# Fitting a nanobody to an acidic helical surface

How does a binder grip hydrophobic side chains scattered among charged ones? This site on a PIN domain-containing protein from Candidatus Thermoplasmatota mixes nonpolar patches with acidic helices and an adjoining loop. Covering the patches means also accommodating carboxylates, which are costly to strip of water.

All structures and outcomes here are computational predictions, not experimental measurements.

Target: MELVIDANILFSALIKKGVTRELMLNDELNLFTPEYIIDEFFEHISEIENKIHSRKYPLVNVLEELLTESKLSIVPLDDIRPYIAEARKISPDLDDALYFAAALKLKCGIWSNDKKLKNQKYVDVYTTYDLIKML

Starting nanobody: QVQLQESGGGLVQAGGSLRLSCAASGSVPTIEEMGWYRQAPGKQREFVAISLPRFRYQAGSVKGRFTISRDNAKNTVYLQMNSLEPEDTAVYYCNVPDGDEEYWGQGTQVTVSA

The predicted pose of the binder on its target:
């Protein structure tokens, strides 16, 4: 099952052990993160660590593990760029539009707990609860 | 305590190449993470590249042009910069996290002329 993940799904898995991290390690899932989320993570890691009282080494270590030992792949911006205009018609919010653009490129769904992403008919959106029931 | 020494900066024409080096020294016996950031005049510091034990990543803005590599025996990280553009003009900083601390070098100037 192929899914694009949003930033909140990725960061939840990085911050602590839990259902989100366990699902990301599930072999039934092939997961994709847009490149800009990874760039934003490294750009702002010190600010993230300060807010959650954690050092960047633990978060970076978990991310390395997810990228090397799970089916998590980074989707280059250049690969999704041709789909951005179409995606912005589905969601005018730029952050959400990049998730939709990646999903359109890959012809797959999105894993997100943001219910607003379900307010369209072009891309399937699965919550964490939806995935638990399916797997 | 960790000391970082960047080198390899300079003036280069657009389309040219430079190779930056950052050597780490001091009481850090093994450095697992080493990265590059840059800051152009009047801009915030931005991420360029990172070397992890099993993963290397270059930011989308420099992907395909810049390549990070390292020599663990020398505690040295390299940034190979090809196809340089005037927008790459910045001070380039090496970064090493170490427990509760984060170490930065003094930076090396890269200037790309049209």

Numbering runs sequentially along each chain, without an antibody scheme. Each step makes changes to the binder in the template, the best design so far.

## Step 1

Q: What follows from L52->I in CDR2 with G99->L in CDR3?

A: The pair scores below the template. L52 lies against target V60 and E64, while G99 grazes target R55. The variant has no reliable pose, and neither change can be blamed individually.

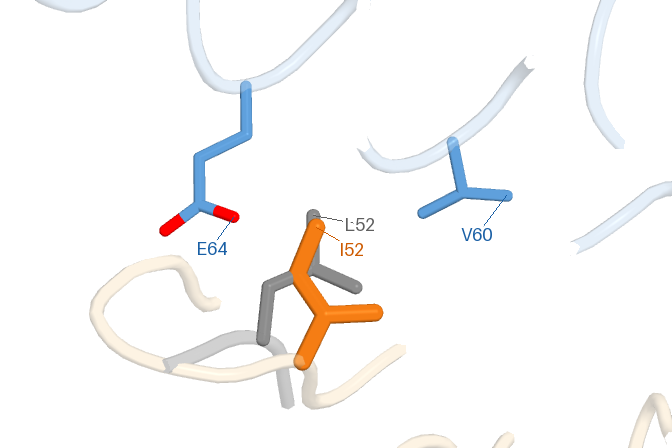
L52->I beside target V60 and E64, with the old side chain gray, the new one orange and target residues blue. Only one of the repeated predictions is pictured each time, with dashes for its possible hydrogen bonds; the text goes by what most predictions agree on, which may be fewer bonds.

## Step 2

Q: How does L52->G fare?

A: It is strongly disfavored by the calculation, and the pose becomes uncertain. Glycine removes the side chain covering target V60 and E64, and may also loosen CDR2.

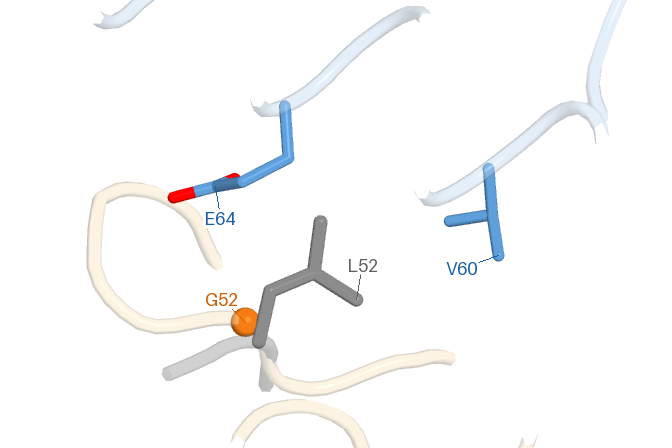
L52->G near target V60 and E64.

## Step 3

Q: What does P53->V do in CDR2?

A: It scores far below the template, with no dependable pose. P53 only brushes target E64, so contacts explain little.

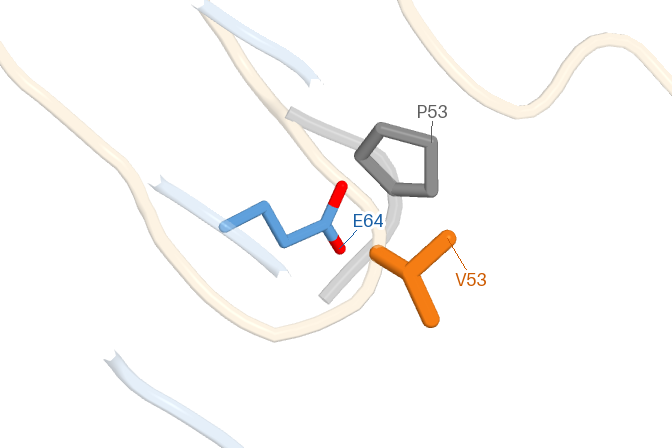
P53->V near target E64.

## Step 4

Q: What about P97->I with D100->I, both in CDR3?

A: Together they are expected to hurt. P97 has no stable target contact, but D100 forms a salt bridge with target R55, which isoleucine cannot do. No clear pose emerges.

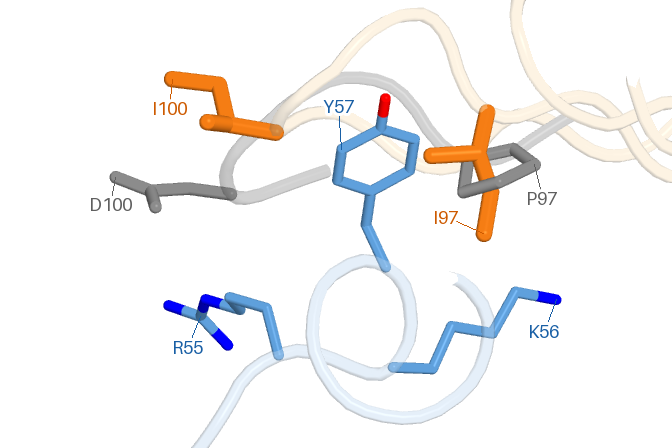
P97->I and D100->I overlaid on the template's pose, near target R55, K56 and Y57.

## Step 5

Q: And P97->I alone?

A: This too is disfavored, and the pose is again unresolved. Losing the salt bridge therefore need not explain step 4. Proline may help shape this version of CDR3.

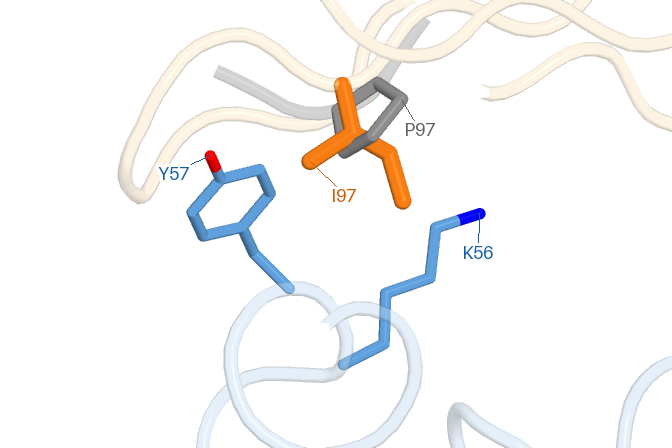
P97->I overlaid on the template's pose, near target K56 and Y57.

## Step 6

Q: How does F55->W in CDR2 compare?

A: It is expected to reduce affinity sharply. F55 rests on target L67, whereas the tryptophan variant cannot be placed confidently. The larger ring may not fit.

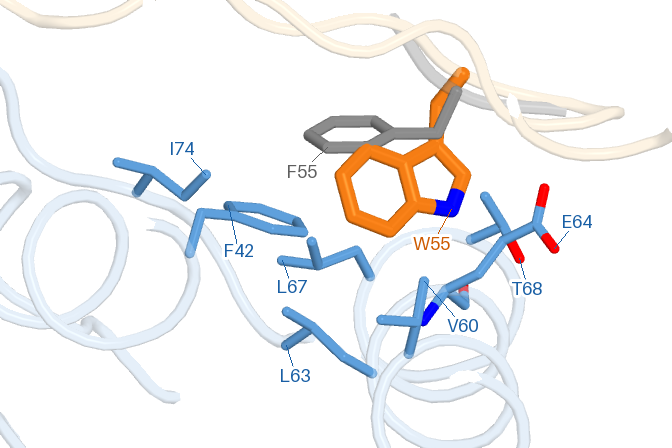
F55->W overlaid on the template's pose, near target F42, E64 and L67.

## Step 7

Q: What happens when P53->V accompanies E102->H in CDR3?

A: The pair is favored and becomes the template. Where proline barely reaches target E64, V53 makes a backbone hydrogen bond to it. H102 retains glutamate's hydrogen bond to target S46 and adds one to E49, plausibly also relieving repulsion between acids. Since P53->V alone fares badly, its effect appears to depend on its partner.

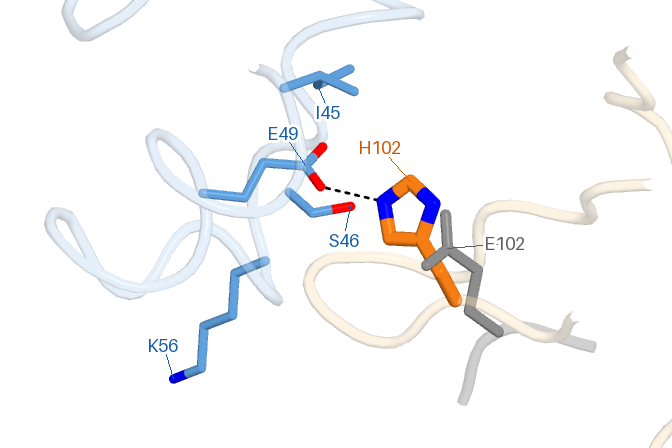
E102->H near target I45, S46 and E49.

## Step 8

Q: What comes of F55->L with D100->I?

A: The combination scores above the template and replaces it. L55 preserves the packing on target L67 and the backbone hydrogen bond to E64. D100 contacts target E49 and forms a salt bridge with R55, whereas I100 simply lies against R55. Removing an acid beside E49 may offset the lost bridge, although neither change is isolated.

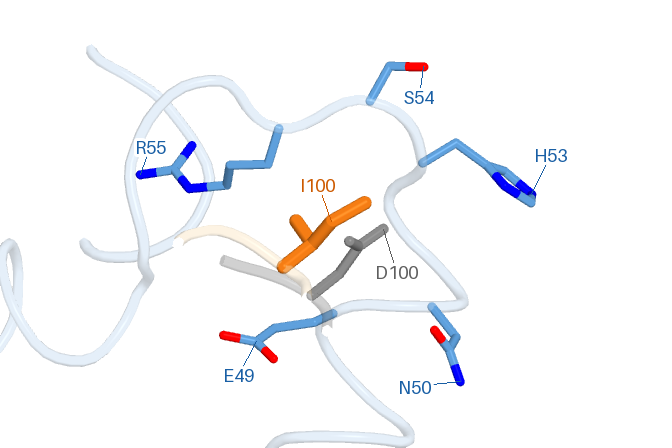
D100->I near target E49, H53 and R55.

## Step 9

Q: How does P97->I fare on this template?

A: Here it is expected to help, and it is kept. Proline skims target V60, and isoleucine skims both V60 and I45. Such light contacts hardly explain the reversal from step 5, but the surrounding binder residues now differ.

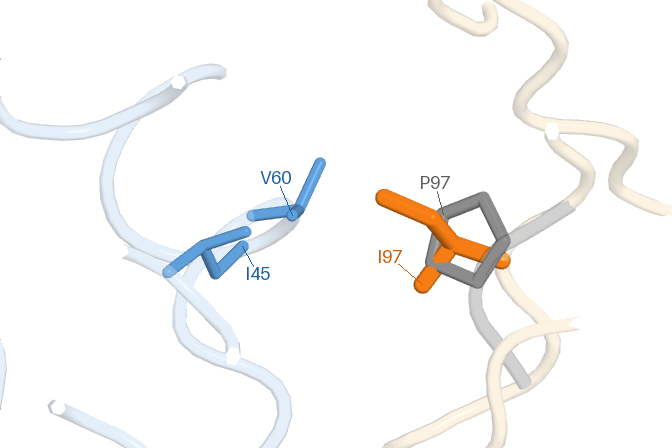
P97->I near target I45 and V60.

## Step 10

Q: What is the effect of V53->L?

A: It scores far below the template. V53 hydrogen-bonds to target E64 through its backbone, which leucine could also do, yet no reliable pose remains. Side-chain shape may matter to the loop's conformation.

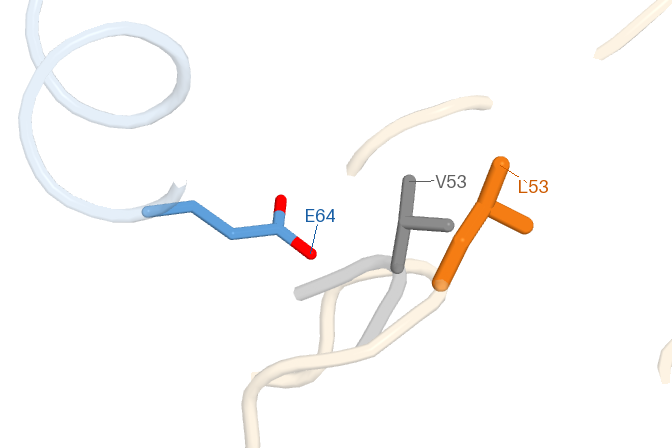
V53->L near target E64.

## Step 11

Q: And V53->L together with A59->V, also in CDR2?

A: The calculation strongly disfavors the pair, leaving the pose uncertain. A59 only grazes target D39. V53->L is damaging by itself, so all we learn is that V59 does not rescue it.

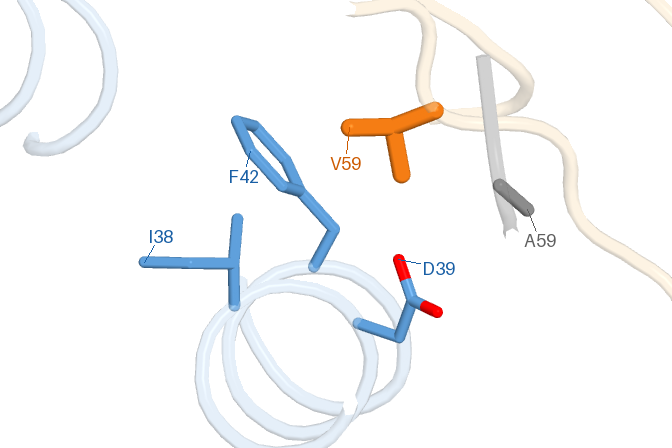
A59->V near target I38, D39 and F42.

## Step 12

Q: What does I100->W do?

A: It is expected to enhance affinity and joins the template. In the preceding design, I100 has only glancing contacts with target E49, K56 and Y57. W100 packs against target E49, I52, R55, Y57, P58 and L59, suggesting that the broad indole fills space isoleucine leaves open. Binder I97 also settles onto target V60, and binder H102 onto target I45 and E49.

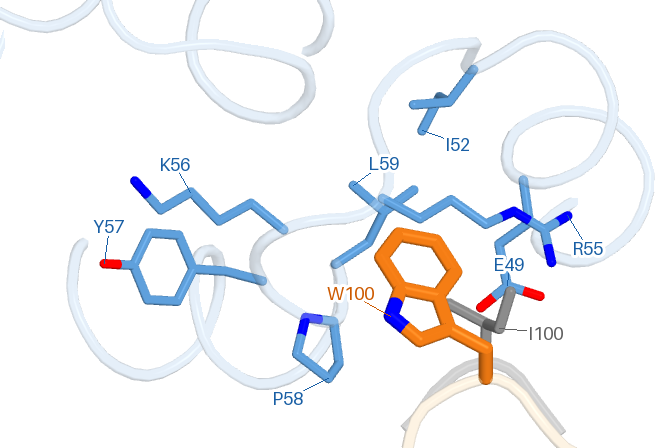
I100->W among target E49, I52, R55, Y57, P58 and L59.

## Step 13

Q: How does L52->V compare?

A: It scores about level with the template, which stays. L52 contacts target E64, and valine contacts both E64 and V60. The binder gains an E32 hydrogen bond to target N61 and an R54 salt bridge to target E64. However, its V53 and L55 lose their backbone bonds to E64, and its Y37 stops packing on target F42. Gains and losses seem to cancel.

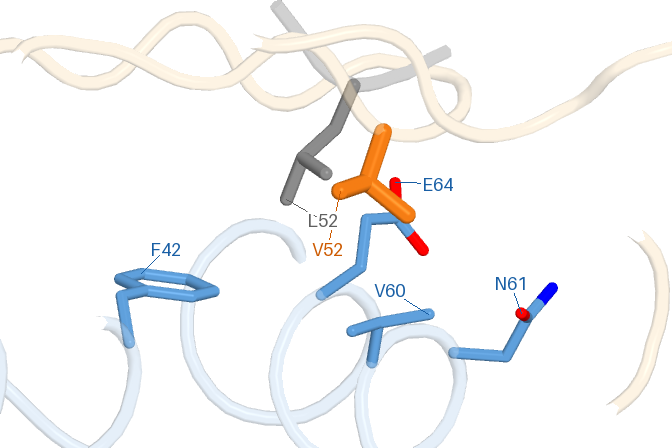
L52->V near target F42, V60, N61 and E64.

## Step 14

Q: What follows from R54->M in CDR2 with H102->F?

A: The pair is expected to hurt. M54 keeps the backbone bond to target E64 but loses arginine's hydrogen bond to T68 and salt bridge to E69. F102 packs on target I45, S46 and E49 without histidine's hydrogen bond to E49. Binder W100 also trades target I52 and L59 for S54. Lost polar pairing at either changed position could be responsible.

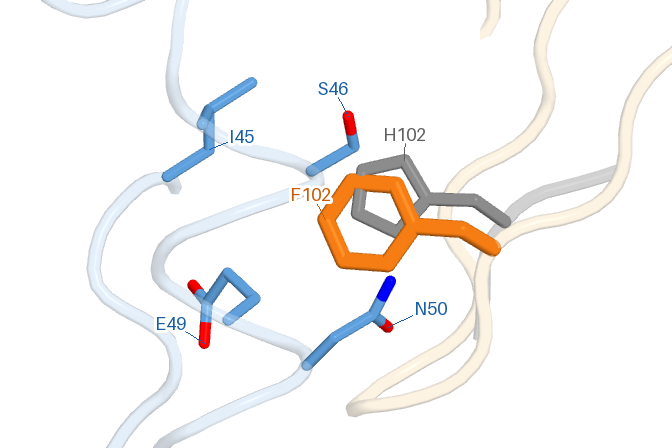
H102->F near target I45, S46 and E49.

## Step 15

Q: How do Y57->S in CDR2 and I97->E fare?

A: They score far below the template, without a trustworthy pose. Binder Y57 covers target I38, D39, F42 and I74 and hydrogen-bonds to D39, a span serine cannot match. E97 also puts charge where isoleucine meets target V60. Either could account for the drop.

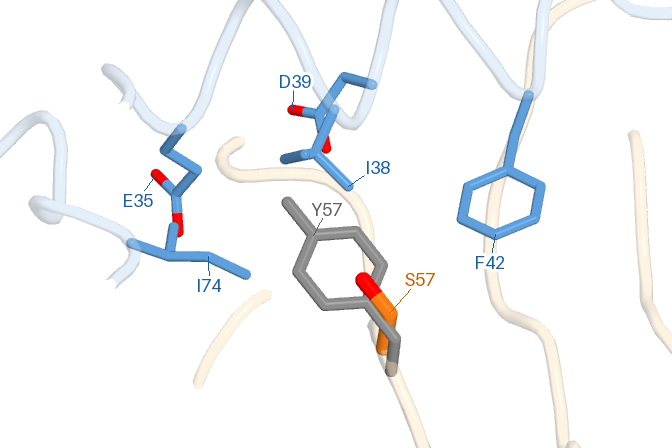
Y57->S overlaid on the template's pose, near target I38, D39, F42 and I74.

## Step 16

Q: What about L52->Y?

A: It is strongly disfavored, and no pose is convincing. Leucine sits against target E64, where tyrosine may be too bulky. With steps 2 and 13, this suggests a need for a modest aliphatic side chain.

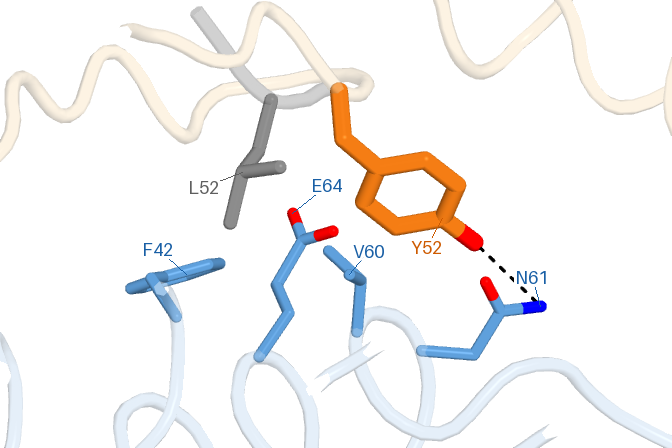
L52->Y near target F42, V60 and E64.

## Step 17

Q: What results from R54->L with W100->N?

A: A large reduction in affinity is expected, and the pose is uncertain. Leucine cannot reproduce arginine's bonds to target T68 and E69, nor can asparagine cover the target loop as tryptophan does. Their shares cannot be separated.

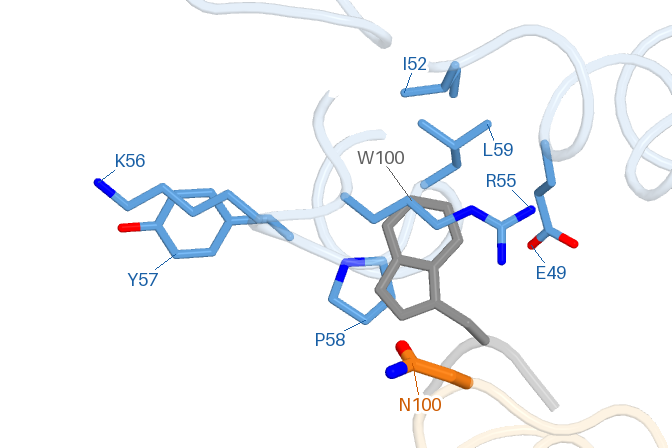
W100->N overlaid on the template's pose, near target E49, I52, R55 and Y57.

## Step 18

Q: How does V53->L fare with R54->P?

A: The pair scores far below the template and lacks a reliable pose. Both original residues make backbone bonds to target E64. Proline has neither a backbone NH nor arginine's charge for target E69, but V53->L alone could explain the result.

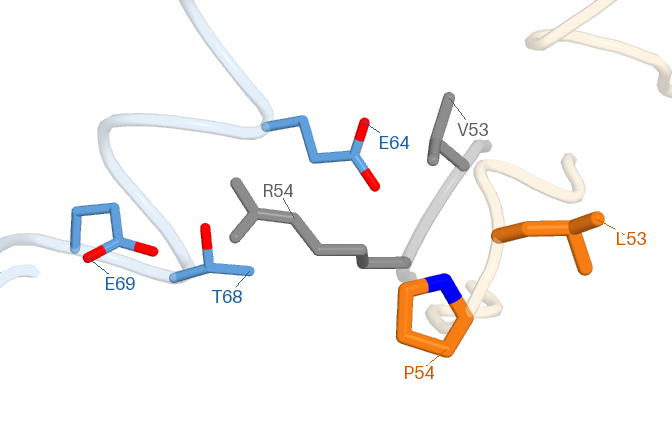
V53->L and R54->P overlaid on the template's pose, near target E64, T68 and E69.

## What this target wants

The best design is the template from step 12, carrying P53->V, F55->L, P97->I, D100->W and E102->H. It scores far above the starting nanobody and has a confidently predicted interface.

Final sequence: QVQLQESGGGLVQAGGSLRLSCAASGSVPTIEEMGWYRQAPGKQREFVAISLVRLRYQAGSVKGRFTISRDNAKNTVYLQMNSLEPEDTAVYYCNVIDGWEHYWGQGTQVTVSA

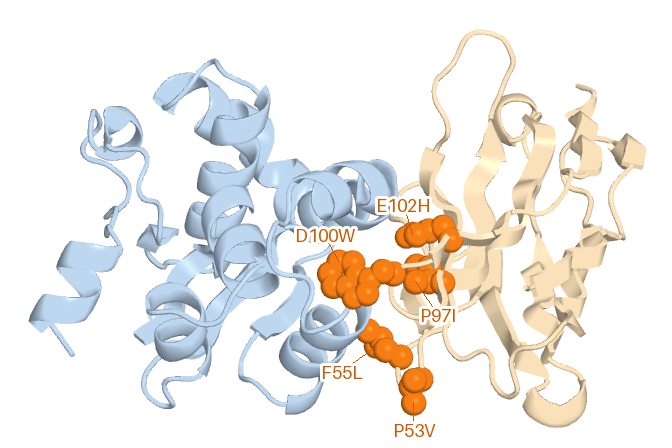
The final complex, with the target pale blue, the binder pale orange and side chains that differ from the start as orange spheres.

The predictions favor a broad aromatic at binder position 100, against target E49 and the loop around R55. Binder Y57, supported by Y37, F47 and I50, covers the patch around target F42. Aliphatic side chains suit the remaining packing: leucine or valine at binder 52 against target E64, leucine at 55 against target L67 and, in the later templates, isoleucine at 97 against target V60.

The favored design also gives the target's acids polar partners. Binder R54 pairs with target E69, H102 with E49, Y57 with D39 and K63 with E35, while the backbone of binder residues 53 to 55 holds target E64. These side-chain roles are inferred, since none is probed by a single change.

The calculations argue against glycine or tyrosine at binder 52, leucine in place of V53, and tryptophan at 55. Combinations that strip the polar groups from 54 and 102, or shrink the aromatics at 57 or 100, are disfavored too. Context matters: both P53->V and P97->I are expected to hurt the starting nanobody, yet both belong to the best design.